The target is a bacterial PEP-CTERM protein-sorting domain-containing protein. Its site is a surface of strands and loops, where acidic and small polar side chains lie among aromatic and aliphatic ones.

Target sequence: MKKTLTAICLSLSMAAPAFALPLQNGDFETGDFTGWSGDLVSTGVVDPDTDSHFSIVLNAGPSNSNVAQVQNDDIDWIATLFQDFTLDSLPGAGWTMDITFWIQWNPTDSTQDTLSAELSDTGLTDTVDLLSGVSDTDLLNGTWVTQDITGFAQTWGGQDVELAFTLNDFDFSTPDTLLIDEISFRQHGPTPSVPEPATLLLLGGGMLGFGMKRFRRNLQGQS

The starting design is a 65-residue minibinder with two helices: DPNRYTPDEIAQFDEARERFLQSIAEIKAMGYADDSPQFLALRKQAKDVMSAAVRDVERQMRARQ

Structure prediction before any mutation:
Amino acid sequence: MKKTLTAICLSLSMAAPAFALPLQNGDFETGDFTGWSGDLVSTGVVDPDTDSHFSIVLNAGPSNSNVAQVQNDDIDWIATLFQDFTLDSLPGAGWTMDITFWIQWNPTDSTQDTLSAELSDTGLTDTVDLLSGVSDTDLLNGTWVTQDITGFAQTWGGQDVELAFTLNDFDFSTPDTLLIDEISFRQHGPTPSVPEPATLLLLGGGMLGFGMKRFRRNLQGQS
Amino acid sequence: DPNRYTPDEIAQFDEARERFLQSIAEIKAMGYADDSPQFLALRKQAKDVMSAAVRDVERQMRARQ
């Protein structure tokens, strides 16, 4: 198990205890950044509770509650809010996992500025784009995102992972703002496998179970 | 300080940024509207190149640890 941390700049926080914690404070209702770290491209790793690029906004967001805010500037044009935690293992075959969160992006120029939301192993060898399929229009208006991460959880469940929200101000204009709230992971059990009435399956089962050419074509399309 | 990027790593970030901005300027010069499928597809390609370069810098920093 690799304990190498940090998407950008967290090698010094690597001294976590042997018991890694699940995601903490995903709804920011502690009123602070408990569980979270900041990374600024020119300054390095910072405590988001003491750095002005990070703040908790009260009475905001989709639930009129505490919301995390990230701001960058001309010096720290990359600003990241992130957390390392242990991803829950899927309980068994057929289980799925998703992540859900609310996000709003307020860039000065949405064509030149970027943002990311990523889930990765701590070595950055396997990264999931959590904004895949999310339009810029929805990000500008504020939106709920739900992403299926079952494949990632099959590989990395029970291991340390990193959730990172990054704001880039590539045109060095007025600071961009990113709002994040209500981060949660959910697991869903399999649809119960109820055998079809045995008569029809048994009559056709010999052709289904031993049709190797048919199954091989389907399996090749899956790999 | 192992938590800070080296000057060479910072230069690599800056290069990735400049190439991305050059790509966006070129896409705009083609005349595509900012919300058009053509603009969005080309911007995504440019973002993916930039993201890969940024991840390379991150891996370099972690390898020094």

All structures and binding effects described here are computed, not measured. Each trial makes a mutation in the current lead, the best design so far, which at first is the starting design.

Trial 1. How does the Phe39→Trp substitution alter the interaction between binder and target?

Result: The predicted interaction is essentially unaltered. In the binder's second helix, Phe39 rests against the target's Thr111, and tryptophan does the same. The larger ring fits but finds no new partner, so Phe39 stays.

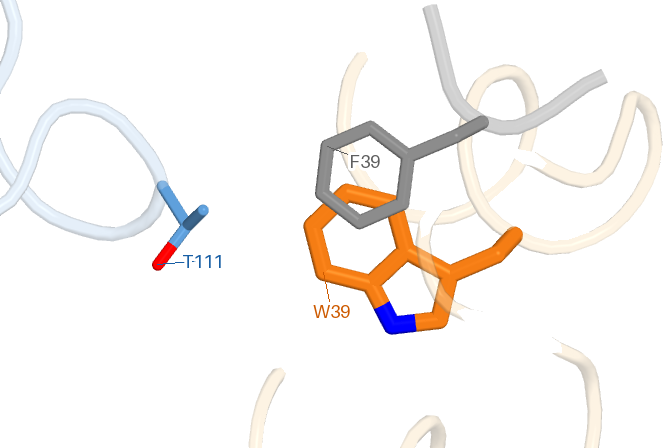
Phe39→Trp beside target Thr111, with the old side chain in gray, the new one in orange and the target residue in blue. These views use one predicted model apiece and draw its polar contacts as dashes; the text goes by what most predictions agree on, which may be fewer bonds.

Trial 2. Would the Lys47→Glu variant bind the target better or worse than the current lead?

Result: Far worse, by prediction. Lys47, in the second helix, lies against the target's Thr114 and hydrogen-bonds to the backbone of its Leu115. With glutamate, no reliable bound arrangement emerges. A plausible cause is repulsion from an acidic region that includes the target's Asp113 and Glu118. Lys47 is kept.

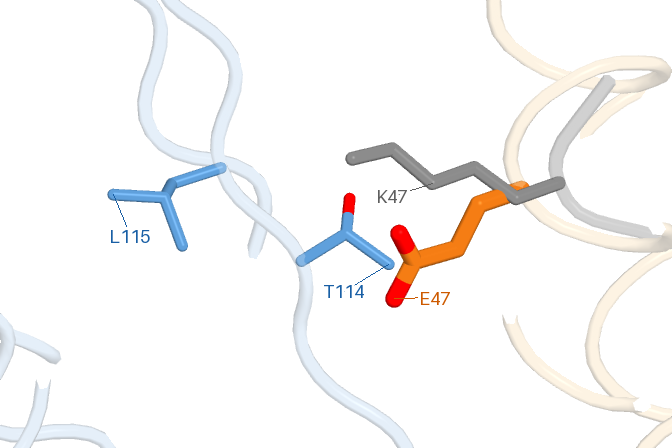
Lys47→Glu with target Thr114 and Leu115.

Trial 3. How would binding shift if the binder took on Lys28→Leu?

Result: It is not expected to shift appreciably. Lys28, in the first helix, touches and hydrogen-bonds to the target's Thr111. Leucine makes no lasting contact, and the binder's Arg43 also stops packing against Thr111. These contacts appear dispensable, but the current lead is unchanged.

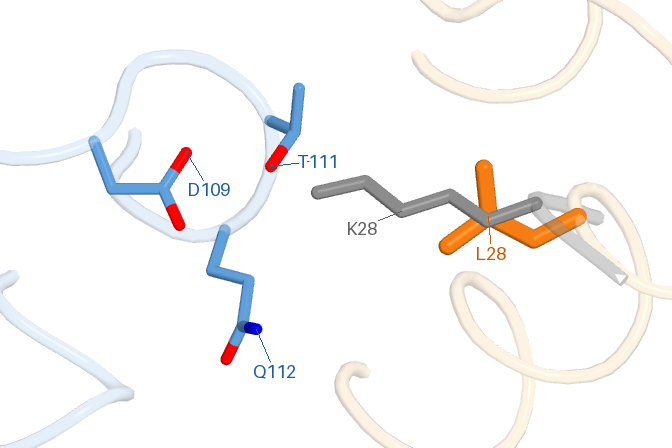
Lys28→Leu with target Asp109, Thr111 and Gln112.

Trial 4. Is the Tyr5→Met variant affinity-enhancing, affinity-reducing or neutral?

Result: Affinity-reducing, as modelled. Tyr5, in the binder's N-terminal loop, grazes the target's Asp39 and Val41. Methionine keeps only the light touch on Val41, and the binder's Asn3 loses its contact with the target's Val45. The tyrosine may help position the loop, though such faint contacts do not fully explain the loss. Tyr5 stays.

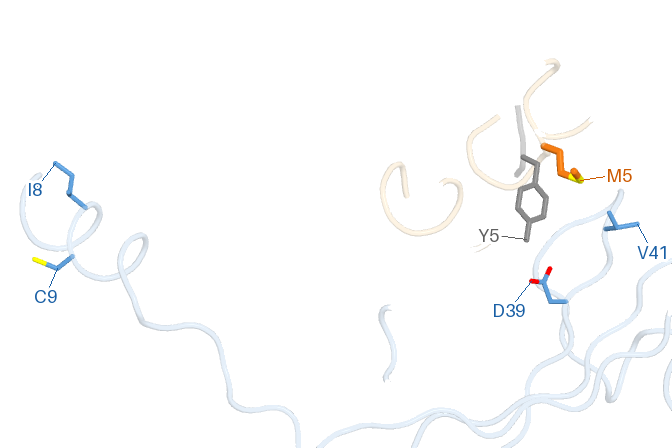
Tyr5→Met with target residues including Asp39 and Val41.

Trial 5. What does the Arg62→His substitution do to the interaction?

Result: It leaves the computed strength about the same. Arg62, near the end of the second helix, forms a salt bridge with the target's Glu162, hydrogen-bonds to its Thr122 backbone and leans on its Leu124.

With histidine the binder shifts position. The ring hydrogen-bonds to the target's Asp39 and Glu162 and packs against both and Phe82, while the binder's Arg59 gains a salt bridge to the target's Glu118. The new contacts seem to balance those lost, and Arg62 remains.

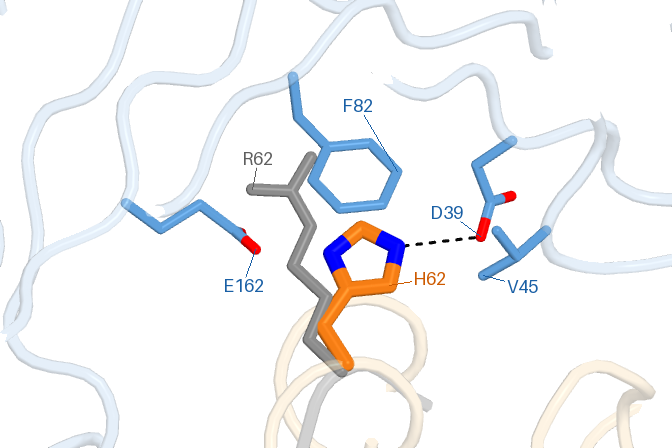
Arg62→His with target Asp39, Val45, Phe82 and Glu162, the old binder laid onto the new pose.

Trial 6. Would the Phe39→Met variant bind better or worse than the current lead?

Result: Much worse, according to the prediction. Phe39 contacts only the target's Thr111, yet the methionine variant cannot be placed on the target with confidence. Since tryptophan is tolerated, the position probably needs a bulky aromatic ring, perhaps to support the binder's own shape. Phe39 is retained.

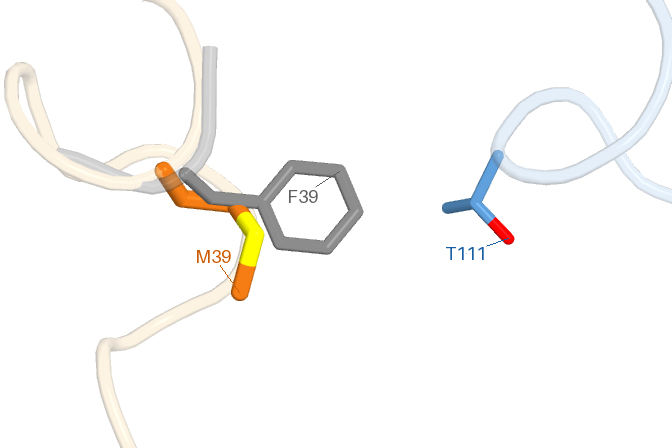
Phe39→Met with target Thr111, the variant laid onto the earlier design's pose.

Trial 7. How would binding respond to Arg55→Ile?

Result: It is predicted to weaken sharply. Arg55, in the second helix, forms a salt bridge with Glu118 on a target strand. The isoleucine variant has no dependable bound structure. A short, uncharged side chain cannot pair with a carboxylate, which suggests that this bridge is an anchor. Arg55 stays.

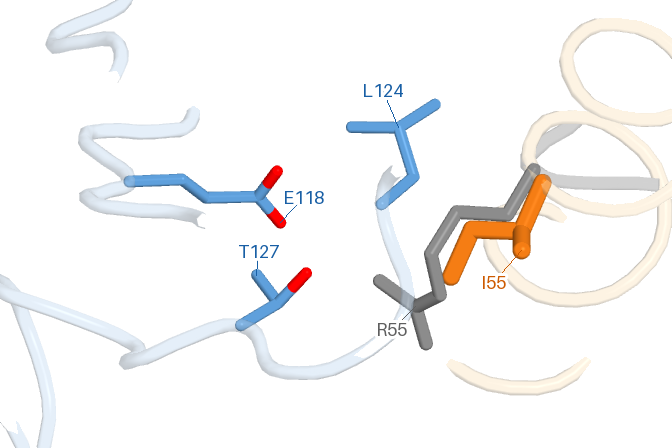
Arg55→Ile with target Glu118, Leu124 and Thr127, the variant laid onto the earlier design's pose.

Trial 8. Does Arg62→Ala count as affinity-enhancing, affinity-reducing or neutral?

Result: Affinity-reducing, by prediction. Alanine gives up arginine's contacts with the target's Thr122, Leu124 and Glu162 and makes no stable replacement. Taken with the histidine variant, this suggests that the position needs a polar side chain able to reach Glu162. Arg62 is kept.

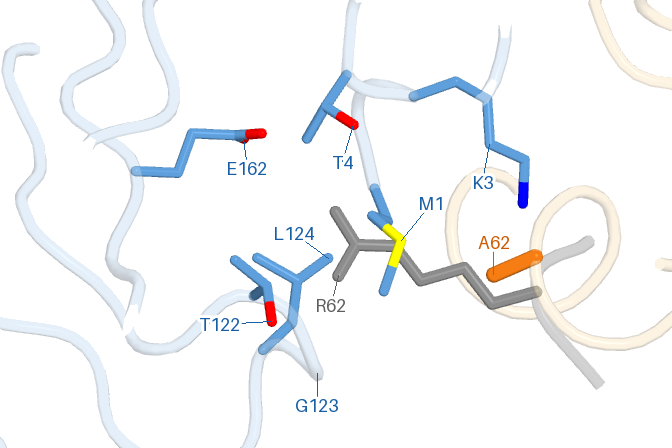
Arg62→Ala with target residues including Thr122, Gly123, Leu124 and Glu162.

Trial 9. How does the Met50→Phe substitution alter the interaction?

Result: The predicted interaction is greatly enhanced. Met50, midway along the second helix, packs only against the target's Phe170. Phenylalanine keeps that contact and also reaches the target's Trp77 and Asn168. A broad, rigid ring probably covers this largely aromatic patch better than a flexible chain does. Phe50 is carried forward in the current lead.

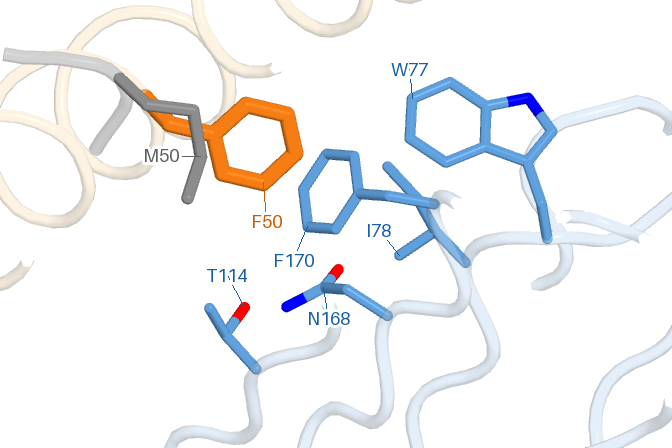
Met50→Phe with target Trp77, Ile78, Thr114, Asn168 and Phe170.

Trial 10. Would the Ser51→Asn variant bind better or worse than the current lead?

Result: Better, as modelled. Ser51, in the second helix, just brushes the target's Glu118, and asparagine brushes both Glu118 and Ser116. The longer amide may suit this polar stretch of strand, but the contacts are too light to explain the gain clearly. Asn51 joins Phe50 in the current lead.

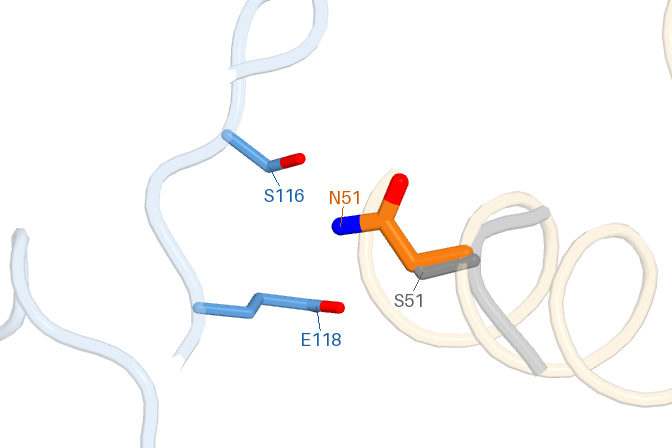
Ser51→Asn with target Ser116 and Glu118.

Trial 11. How would binding shift if the binder took on Lys47→Ile?

Result: It is expected to stay about level. Isoleucine still packs against the target's Thr114 but loses the hydrogen bond to its Leu115 backbone. In the current lead, then, neither that bond nor the positive charge seems essential. The earlier penalty for glutamate more likely comes from adding a negative charge. Lys47 remains.

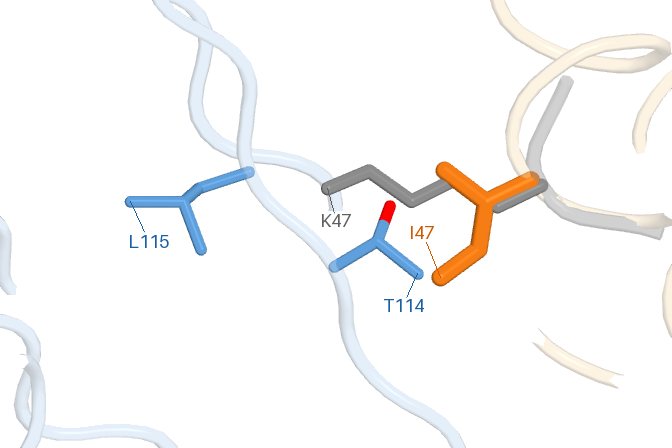
Lys47→Ile with target Thr114 and Leu115.

Trial 12. Is the Glu58→Lys variant affinity-enhancing, affinity-reducing or neutral?

Result: Affinity-enhancing, by prediction. Glu58, in the second helix, rests on the target's Leu124, whereas lysine hydrogen-bonds to its Thr80. The target's Asp39 and Glu162 are nearby, so reversing the charge plausibly turns repulsion into attraction.

The gain comes even though binder Asn3 loses its packing against target Val45, and binder Arg17 loses a hydrogen bond to the target's Asp169 backbone. Lys58 is carried forward with Phe50 and Asn51.

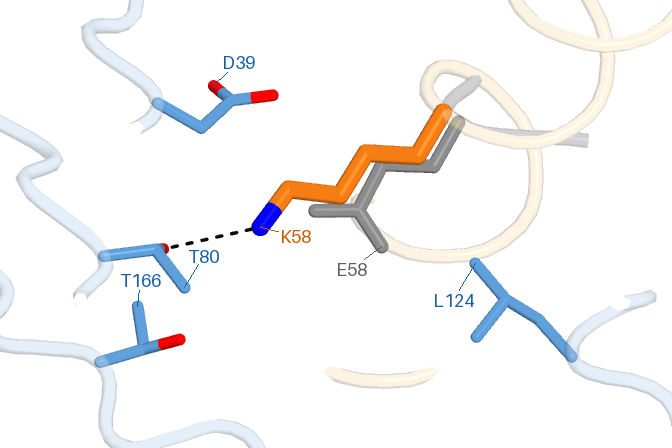
Glu58→Lys with target Asp39, Thr80, Leu124 and Thr166.

Trial 13. What does the Lys58→Arg substitution do to the interaction?

Result: Its computed strength hardly changes. Arginine trades the hydrogen bond to the target's Thr80 for salt bridges with its Asp39 and Glu162, and binder Asn3 again meets target Val45. Positive charge here appears to matter more than the exact partner. Lys58 stays.

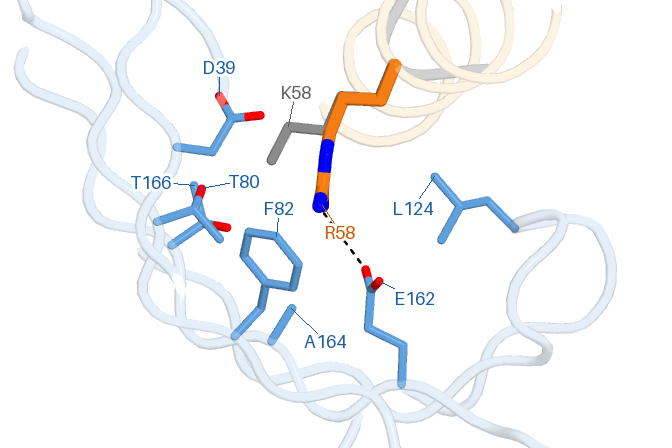
Lys58→Arg with target residues including Asp39, Thr80 and Glu162.

Trial 14. Would the Ile10→Val variant bind better or worse than the current lead?

Result: Neither; predicted binding is about the same. Ile10, in the first helix, sits against the target's Ser42. The smaller valine only skims the target's Val41, while binder Asn3 regains its contact with target Val45. The extra carbon of isoleucine seems to contribute little, and the current lead stands.

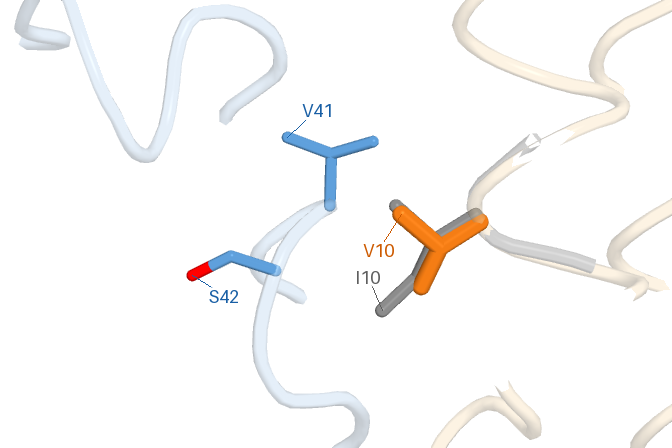
Ile10→Val with target Val41 and Ser42.

Trial 15. How would binding respond to Arg4→Lys?

Result: No real shift is expected. In the current lead, Arg4 of the N-terminal loop makes only glancing contact with the target's Thr43 and Gly44, and lysine does likewise. Either long, positive side chain appears to serve in this loosely engaged spot. Arg4 is retained.

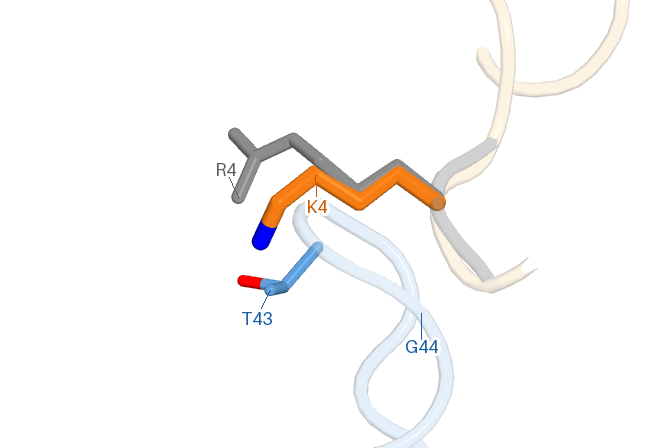
Arg4→Lys with target Thr43 and Gly44.

Trial 16. Does Phe20→Met count as affinity-enhancing, affinity-reducing or neutral?

Result: Neutral, as modelled. Phe20, in the first helix, contacts the target's Thr114 and Phe170, and methionine keeps only Phe170. The binder's Arg17 moves its hydrogen bond from the backbone of target Phe170 to that of Asp169, and binder Asp48 no longer sits close to the like-charged target Asp129. These small changes may offset one another. Phe20 stays.

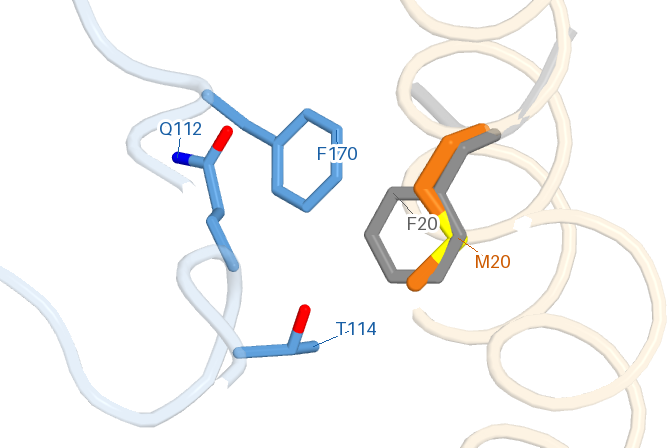
Phe20→Met with target Gln112, Thr114 and Phe170.

The best design overall carries Met50→Phe + Ser51→Asn + Glu58→Lys. It is predicted to bind far better than the starting design, and its interface is modelled with confidence.

Final sequence: DPNRYTPDEIAQFDEARERFLQSIAEIKAMGYADDSPQFLALRKQAKDVFNAAVRDVKRQMRARQ

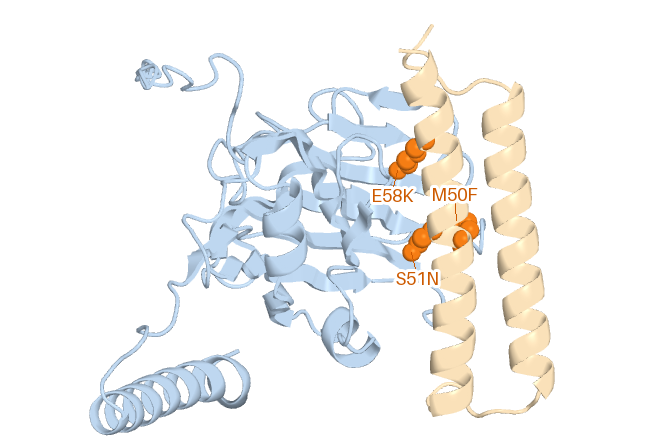
The whole final complex, with the target in pale blue, the binder in pale orange and the side chains of binder Phe50, Asn51 and Lys58 as orange spheres.

Against this target, the predictions favor a binder whose second helix brings an aromatic ring to the aromatic patch and positive charge to the acidic strands. That means phenylalanine at binder position 50, against the target's Trp77 and Phe170, and arginine at 55, paired with its Glu118. Position 58 does well with lysine or arginine, and 62 with arginine or histidine reaching the target's Glu162. Asparagine is preferred to serine at 51, and an aromatic ring to methionine at 5 and 39.

The binder's Phe13, Arg17 and Leu21 also line the modelled interface, but no trial tests them. Positions 4, 10, 20 and 28 tolerate the replacements tried, and 47 accepts lysine or isoleucine. The predictions argue against glutamate at 47 or 58, giving up the salt bridge at 55, trimming 62 to alanine, and assuming that an aromatic residue is expendable because it makes little contact with the target.